Designing an antibody Fv against the BRCT domain of human DNA ligase 4

The starting design is an antibody Fv that has no well-defined position on its target, a BRCT domain of human DNA ligase 4. All structures and outcomes here come from computation, not from measurement.

Target sequence: SPLSMFRRHTVYLDSYAVINDLSTKNEGTRLAIKALELRFHGAKVVSCLAEGVSHVIIGEDHSRVADFKAFRRTFKRKFKILKESWVTDSIDKCELQEENQYLI

Starting design: VH: EVQLVESGGGLVQPGRSLRLSCTASGFTFSDYYMSWVRQAPGKGLEWVAEIDPKSDDHHTEYAESVKGRFTISRDDSKSIVYLQMNSLRTEDTALYYCTRVNYPKIGPGITVRSGMDVWGKGTTVTVSS VL: DIQMTQSPSSVSASVGDRVTITCRASQSIIFILNWYQQKPGKAPKLLIYAADRLQSGVPSRFSGSGSGTDFTLTISSLQPEDFASYFCQQVYMDPLTFGGGTKVEME

Structure prediction before any mutation:
């Protein structure tokens, strides 16, 4: 079912700029909407980079990618780091897209 | 007894290739990150490459100085780590150590990358015309 | 790449002395730093990990401290077997990098 395409995914959306008041008000709204979209399609969306996170989703600002990679390796985490377009394309096509083209 | 034994070092001319092997024993090899570290004569230590355990798809990372020339690989069934060294240069001359990388628990639910807790004796690579 | 700058490059000391070695990272590595001891002709031995955690089997006279960019290894009372070279290493971010080393030698 398209409404459950993300049922096995625990997703952390990169919200660093919003949390630290380094972004526009519109970015917070955009992330909130993206979180709702993910939840409606079955994902667990979390506010902390907790141990059970399976996917970290990065928008247009890639400045923190190196930090996510360092964190993953240092603390032996297994999450994948993907472009936000993976979510958008999957929903638009009503089909979970293959991750390889979206890996960062 | 946990042990790492390197082999395959020798004297080679610049531009040539050499393959190092590291035989592991005394621990569950497939669960561990493994690395190569080198030490030029009278010099400090330089990390060369690392390969992830099977659970992380044997992903590899390299120092910039060797990227594109060296390839780390492993055979979990034989408990061996390899370092294929191509296009060797005089600055690659060093004692090459095979190492095991540890990830101890430091608190409830907290695992952290620590150090190389097991080292072999090393194998010497000399690149000279 | 994260550069690790170690000081001093050498120190002359006597048995019983307190020896302090410092290591500075070119950017924050939080606390993800190791210390190693290397005796001539031998492979390095892990002493300290995560800045201040003592590796199993290492004498309690060795201690580590620091966070962020500045780290210290202290030997509280130097023993004859402690004359060696000491290296720090960051393992926060690839490529992993070592300090240049500090040789502790008998005065």
């Amino acid at each position: 079912s398209p409404l459950s395409m993300f049922r096995r995914h625990t997703v952390y959306l990169d919200s660093y700029a919003v949390i630290n008041d380094l972004s526009t008000k519109n970015e917070g709204t955009r992330l909130a909407i993206k979180a709702l979209e993910l939840r409606f399609h079955g994902a667990k969306v979390v506010s902390c980079l907790a141990e059970g996170v399976s996917h970290v989703i990065i928008g247009e600002d890639h400045s923190r990618v190196a930090d996510f990679k360092a964190f993953r390796r240092t603390f032996k985490r297994k999450f994948k780091i993907l472009k936000e377009s993976w979510v958008t394309d999957s929903i638009d096509k009503c089909e979970l897209q293959e991750e390889n083209q979206y890996l960062i | 007894e946990v042990q790492l034994v390197e082999s395959g070092g020798g004297l080679v001319q610049p531009g040539r290739s050499l393959r190092l092997s590291c035989t592991a024993s005394g621990f569950t090899f497939s669960d561990y990150y493994m690395s190569w570290v080198r030490q030029a004569p009278g010099k400090g230590l330089e990390w060369v490459a690392e390969i992830d355990p099977k659970s992380d798809d044997h992903h590899t990372e390299y120092a910039e100085s060797v990227k594109g020339r060296f390839t780390i690989s492993r055979d979990d069934s034989k408990s061996i780590v390899y370092l294929q060294m191509n296009s060797l240069r005089t600055e690659d001359t060093a004692l090459y150590y095979c190492t095991r990388v540890n990830y101890p628990k430091i608190g409830p639910g907290i695992t952290v990358r620590s150090g190389m807790d097991v080292w072999g004796k090393g194998t010497t690579v000399t690149v000279s015309s | 790449d994260i550069q690790m700058t170690q000081s001093p490059s050498s120190v002359s000391a006597s048995v019983g002395d307190r020896v302090t070695i410092t290591c500075r990272a070119s950017q924050s590595i939080i606390f993800i730093l190791n210390w190693y001891q290397q005796k001539p002709g031998k492979a390095p031995k892990l002493l300290i990990y995560a800045a201040d955690r003592l590796q199993s089997g290492v004498p309690s006279r060795f201690s580590g401290s620091g966070s962020g960019t500045d780290f210290t290894l202290t030997i509280s009372s130097l023993q004859p077997e402690d004359f060696a070279s000491y290296f720090c290493q960051q393992v926060y971010m690839d490529p992993l990098t070592f300090g240049g080393g500090t040789k502790v030698e008998m005065e």

Binder residues are marked VH or VL and numbered sequentially along each chain. Each design adds substitutions to the baseline, the best design so far, and is compared with it.

What happens with VH S55Y and D56Y, together with VL F31G and V91Y?

Prediction: This design is expected to bind worse. It adds tyrosines to CDR-H2 and CDR-L3 and removes a ring from CDR-L1. Neither version has a reliable placement, so contacts cannot explain the loss.

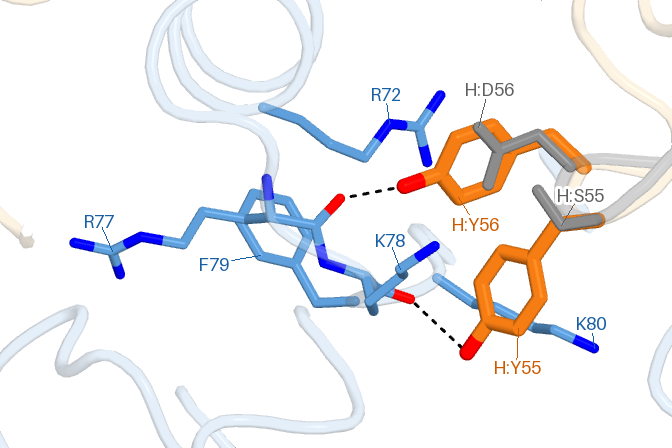
VH D56Y and S55Y near target Arg77, Lys78 and Phe79, with the old binder overlaid on the new pose, old side chains gray, new ones orange and target residues blue. These views use one predicted model apiece and draw its polar contacts as dashes; only those that persist from model to model count as bonds in the text.

How do VH T111F and VL D94W fare?

Prediction: Modelled binding is weaker. With aromatic rings replacing polar groups in CDR-H3 and CDR-L3, the Fv still finds no definite position.

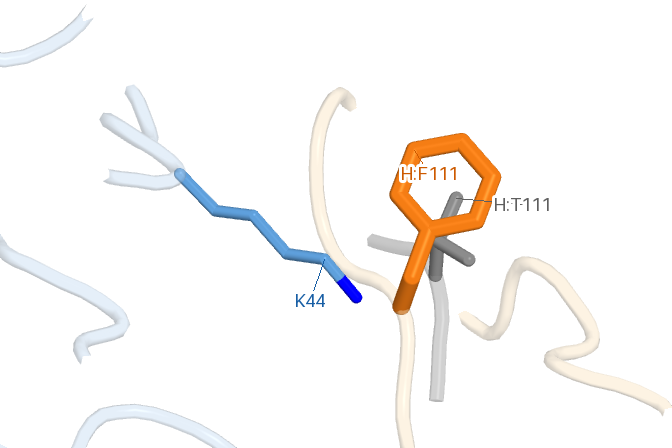
VH T111F near target Lys44, with the old binder overlaid on the new pose.

What about VH D57G with VL I29V and Y92F?

Prediction: Expected binding is about the same. CDR-H2 loses a charge and the two VL side chains are lightly trimmed, but the placement stays uncertain.

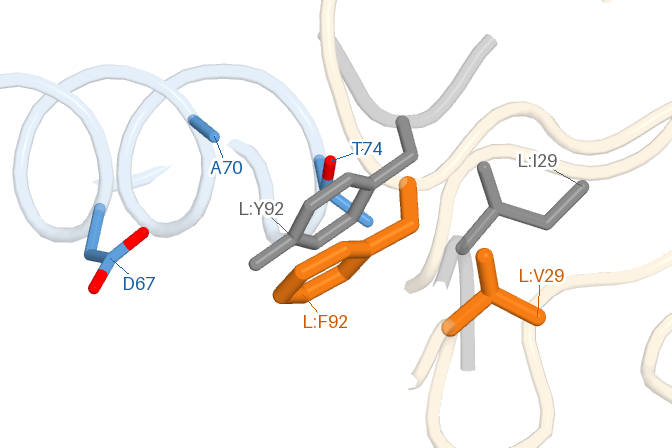
VL Y92F and I29V with target Asp67, Ala70 and Thr74.

What follows from VH S55D and VL Y92L?

Prediction: Computed binding hardly changes. An extra acid in CDR-H2 and a leucine in CDR-L3 leave the pose unresolved.

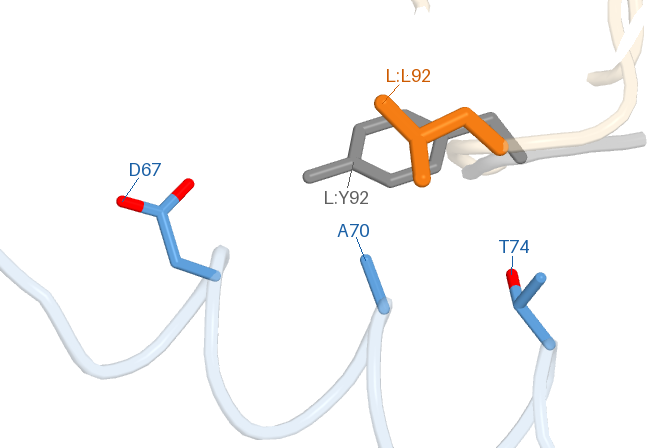
VL Y92L with target Asp67, Ala70 and Thr74.

How does the Fv respond to VH S55W, T111M and R113N plus VL I32M?

Prediction: It is expected to be a weaker binder. CDR-H2 gains bulk and CDR-H3 loses a positive charge, but there are no dependable contacts to suggest a cause.

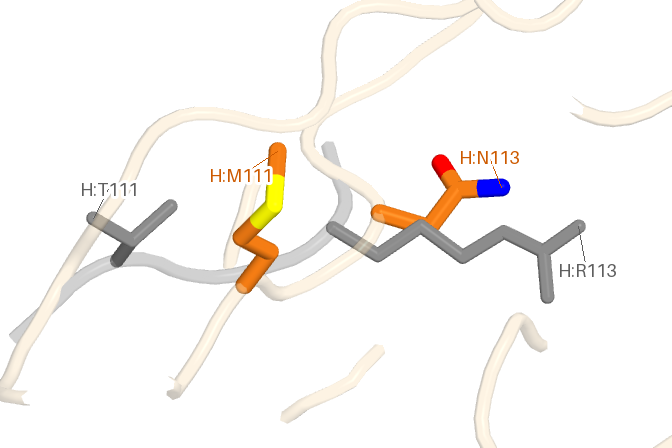
VH R113N and T111M, with the old binder overlaid on the new pose and no target residue close enough to draw.

What comes of VH Y103E with VL F31W and M93H?

Prediction: This design is predicted to bind worse. An acid replaces a ring in CDR-H3 while two VL loops change shape, again without a clear pose. The starting design remains the baseline.

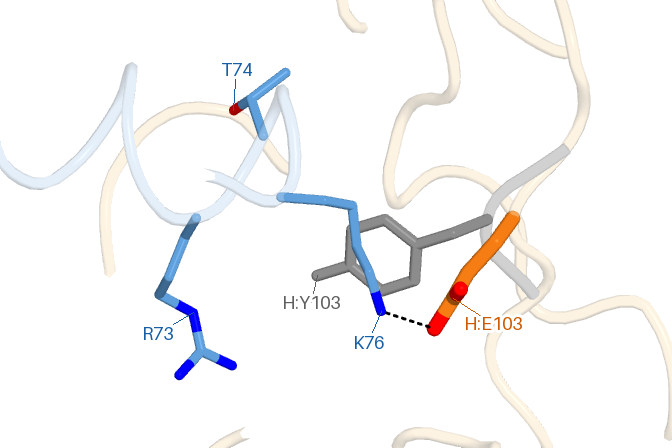
VH Y103E with target Arg73, Thr74 and Lys76.

What do VH H58Y and VL Y92W do?

Prediction: Modelled binding is stronger, and both substitutions enter the baseline. The Fv now has a defined pose, in which VL Trp92 of CDR-L3 rests against Ala70, Phe71 and Thr74 on a target helix. A broad indole plausibly suits this largely nonpolar patch. VH Tyr58 makes no consistent target contact, though the pair's effects cannot be separated.

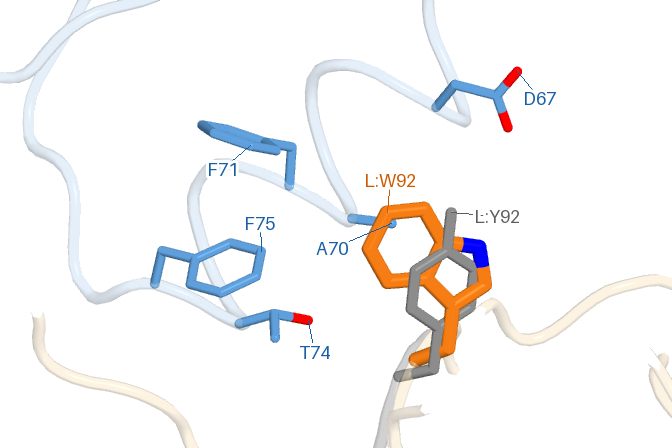
VL Y92W with target Ala70, Phe71 and Thr74.

Where does VH G109N with VL I30L, D52S and M93K lead?

Prediction: The design is expected to bind slightly better, and all four are kept. VL Met93 lies against target Ala66 and Ala70, whereas the lysine keeps the Ala70 contact and forms a salt bridge with target Asp67. Its long stem and charged tip may suit this mixed surface. VH position 109 only grazes target Glu51 either way, and the other two positions make no lasting contact.

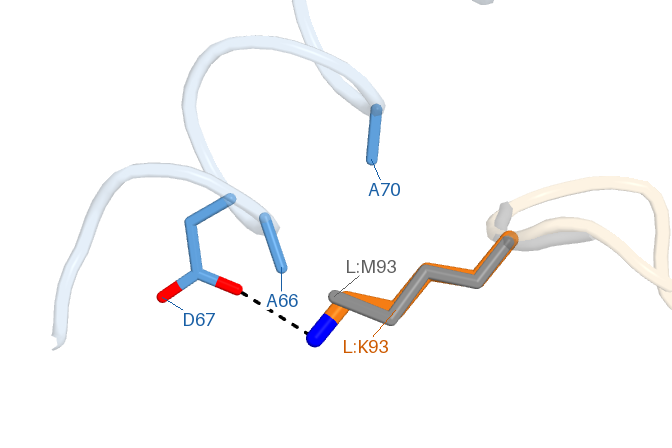
VL M93K with target Ala66, Asp67 and Ala70.

What if VH N109D accompanies VL V91L, W92Y and K93M?

Prediction: Computed binding is weaker. The tryptophan's packing and the salt bridge to target Asp67 disappear, VL Phe31 leaves target Phe75, and VH Asp109 puts a negative charge near target Glu51. New contacts, including backbone hydrogen bonds from VL Leu91 and Tyr92 to target Thr74, apparently do not compensate.

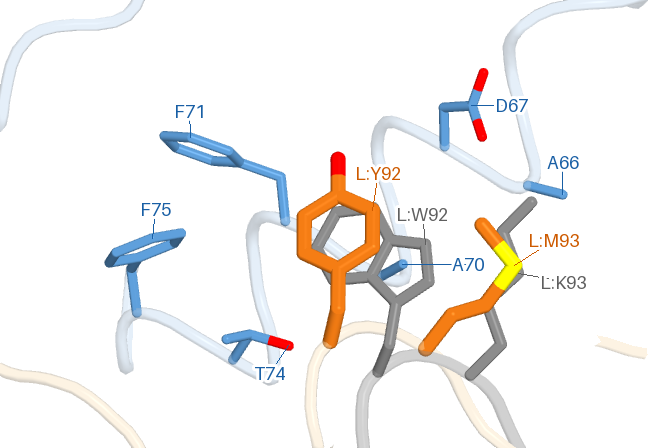
VL K93M and W92Y with target Asp67, Ala70, Phe71 and Thr74.

How do VH V101L and N102D affect the design?

Prediction: Expected binding is much the same, so the baseline stands. Neither CDR-H3 position holds a target contact before or after. Elsewhere, VH Arg113 meets target Arg73 and VL Trp92 adds a backbone hydrogen bond to target Thr74, to no evident benefit.

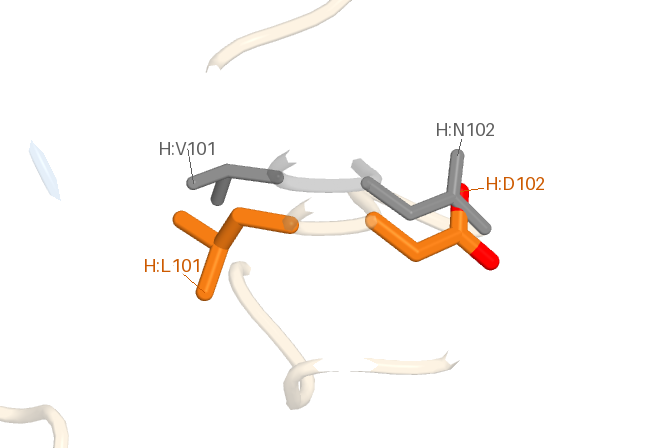
VH V101L and N102D, with no target residue close enough to draw.

What results from VH N109T and VL W92F?

Prediction: The Fv is predicted to bind worse. VL Phe92 makes a backbone hydrogen bond to target Thr74 but lacks the indole's packing, and VH Thr109 no longer brushes target Glu51. Despite some new contacts, two salt bridges also break, from VH Asp56 to target Lys78 and from VL Lys93 to target Asp67, so the cost may be spread across the interface.

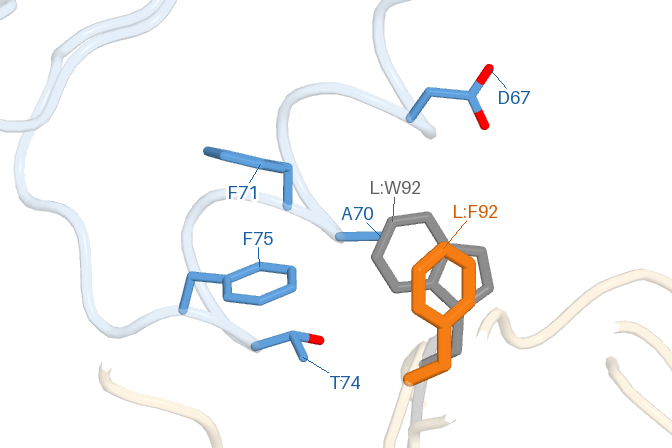
VL W92F with target Asp67, Ala70, Phe71 and Thr74.

And VL I32N with D94E?

Prediction: A weaker binder is expected. In CDR-L1, VL Ile32 sits against target Thr74, while the polar asparagine only skims it and target Phe75. VL Glu94 preserves the aspartate's salt bridge to target Arg73, which makes the lost isoleucine packing a plausible, unproven cause.

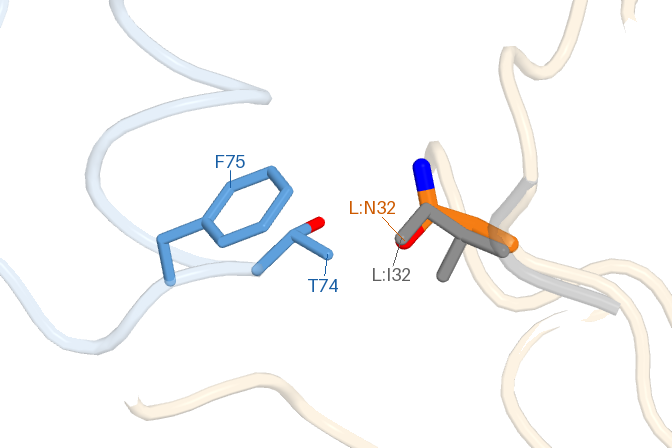
VL I32N near target Thr74 and Phe75, with the old binder overlaid on the new pose.

How does VH N109G with VL W92F and K93M compare?

Prediction: Modelled binding is weaker. Both VL positions now pack only against target Ala70, although VL Phe92 adds a backbone hydrogen bond to target Thr74. Uncharged methionine cannot form the salt bridge to target Asp67. VH Gly109 still just brushes target Glu51, so reduced contact with the helix is the likelier explanation.

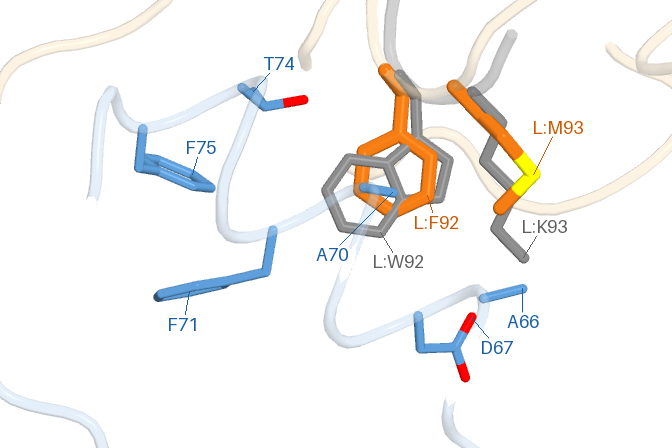
VL W92F and K93M with target Asp67, Ala70, Phe71 and Thr74.

What is the effect of VH D52E with VL R53N, V91T and W92F?

Prediction: Computed binding is roughly unchanged, and none is kept. VL Phe92 again trades packing for a backbone hydrogen bond, while VL positions 53 and 91 make little or no contact. However, VH Glu52 retains the salt bridge to target Arg73 and packs against it, and VH His59 and Glu61 also bond to that arginine. These gains may offset the losses in VL.

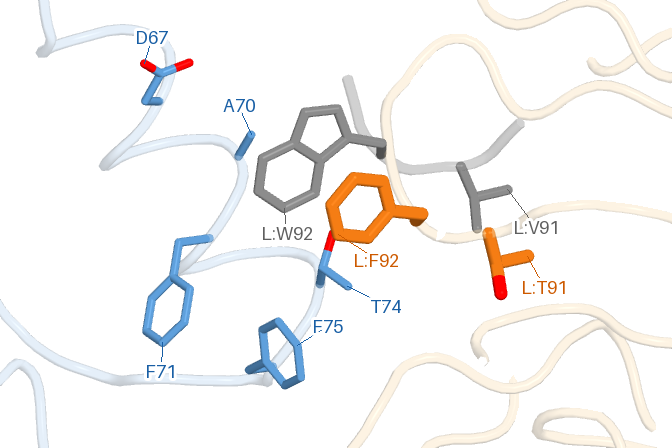
VL W92F and V91T with target Ala70, Phe71 and Thr74.

What happens with VH K54E, N102D and G107S?

Prediction: The design is expected to be a slightly stronger binder and becomes the baseline. None of these positions engages the target steadily, before or after, but VH Ile110 now rests on target Phe75. An indirect loop adjustment or a more negative charge facing this basic site could be responsible.

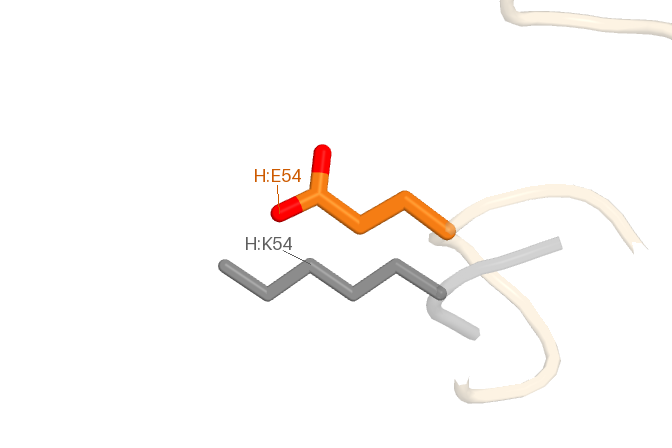
VH K54E, with no target residue close enough to draw.

How do VH E50Y and H59D fare together?

Prediction: Expected binding stays level, leaving the baseline in place. Within CDR-H2, the salt bridge to target Arg73 passes from VH Glu50 to Asp59, where histidine makes only glancing contact. VH Tyr50 packs against the same arginine and hydrogen-bonds to it. Relocating the acid may amount to an even exchange.

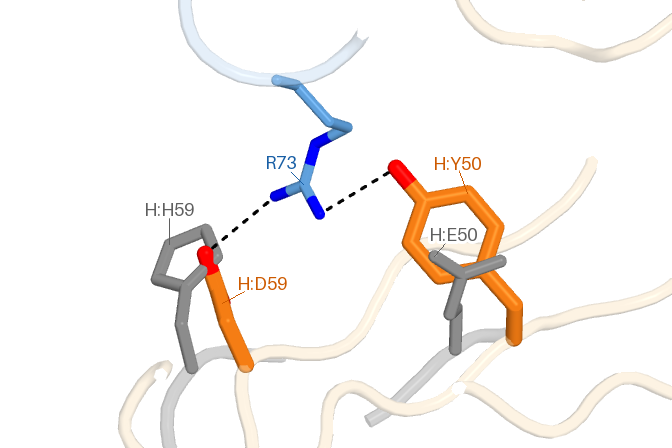
VH E50Y and H59D with target Arg73.

What about VH Y33W and VL W92Y?

Prediction: This pair is predicted to bind worse. Either ring at VH position 33, in CDR-H1, lies against target Lys76. VL Tyr92 keeps target Ala70 and makes a backbone hydrogen bond to target Thr74, but gives up packing against that threonine and target Phe71. VL Lys93 also loses its salt bridge, suggesting that the cost lies in CDR-L3.

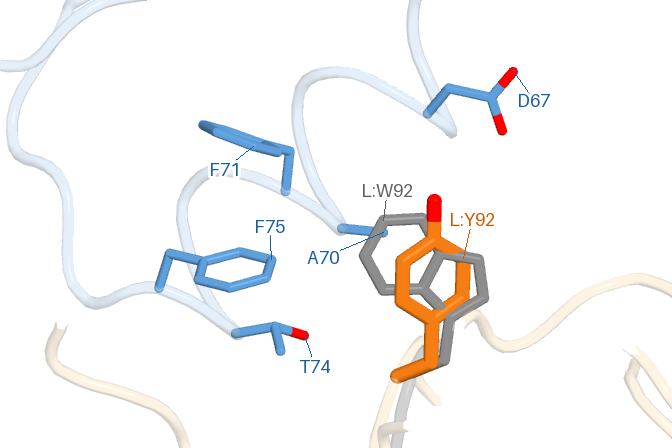
VL W92Y with target Asp67, Ala70, Phe71 and Thr74.

What follows from VH D56W and VL D94F?

Prediction: The Fv is expected to bind better, and both substitutions are kept. Each removes a salt bridge, VH Asp56 with target Lys78 and VL Asp94 with target Arg73. Instead, VH Trp56 in CDR-H2 spreads over the target loop of Lys76, Arg77 and Lys78, and VL Phe94 leans on target Arg73. Lysine and arginine offer hydrocarbon stems as well as charges, so covering them with rings may be worth more here than the lost ion pairs.

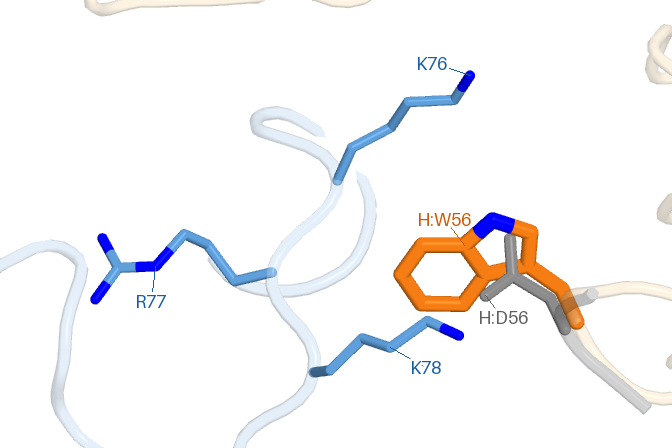
VH D56W with target Lys76, Arg77 and Lys78.

This last design is the best overall. It carries VH K54E, D56W, H58Y, N102D, G107S and G109N, with VL I30L, D52S, Y92W, M93K and D94F. It is predicted to bind far better than the start, with moderate confidence in the modelled interface.

Final design: VH: EVQLVESGGGLVQPGRSLRLSCTASGFTFSDYYMSWVRQAPGKGLEWVAEIDPESWDYHTEYAESVKGRFTISRDDSKSIVYLQMNSLRTEDTALYYCTRVDYPKISPNITVRSGMDVWGKGTTVTVSS VL: DIQMTQSPSSVSASVGDRVTITCRASQSILFILNWYQQKPGKAPKLLIYAASRLQSGVPSRFSGSGSGTDFTLTISSLQPEDFASYFCQQVWKFPLTFGGGTKVEME

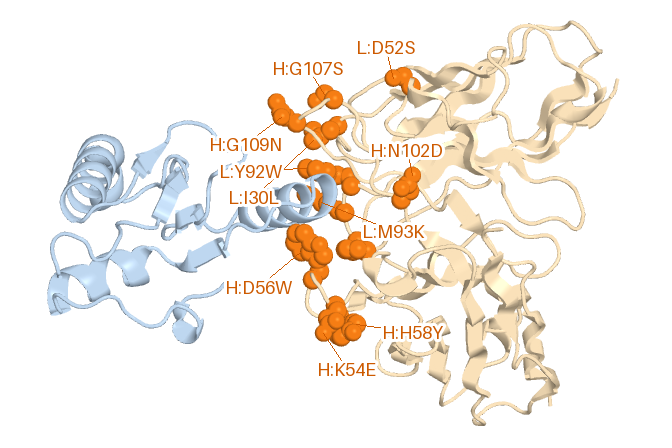
The final complex, with the target pale blue, the binder pale orange and side chains that differ from the start as orange spheres.

Along the target helix, the predictions favor broad packing with a matching charge beside it: VL Trp92 over target Ala70, Phe71 and Thr74, and VL Lys93 paired with target Asp67. Nonpolar side chains continue the surface, with VL Ile32 on target Thr74, and VL Phe31, VH Ile110 and VH Val112 on target Phe75.

At the target's basic residues, they favor a mixture of acids and rings. VH Glu50 and Asp52 form salt bridges with target Arg73, while VH Tyr33 and VL Phe94 pack against it. VH Tyr33, Trp56 and Tyr103 meet target Lys76, with the tryptophan extending along the loop. Context matters, since designs with rings at VH 56 or VL 94 are predicted to bind worse when made from the unsettled start.

Because the substitutions come in groups, the cautions are inferences. The predictions argue against a smaller ring at VL 92 without gains elsewhere, losing the positive charge at VL 93, a polar residue at VL 32, and an acid at VH 109 beside target Glu51.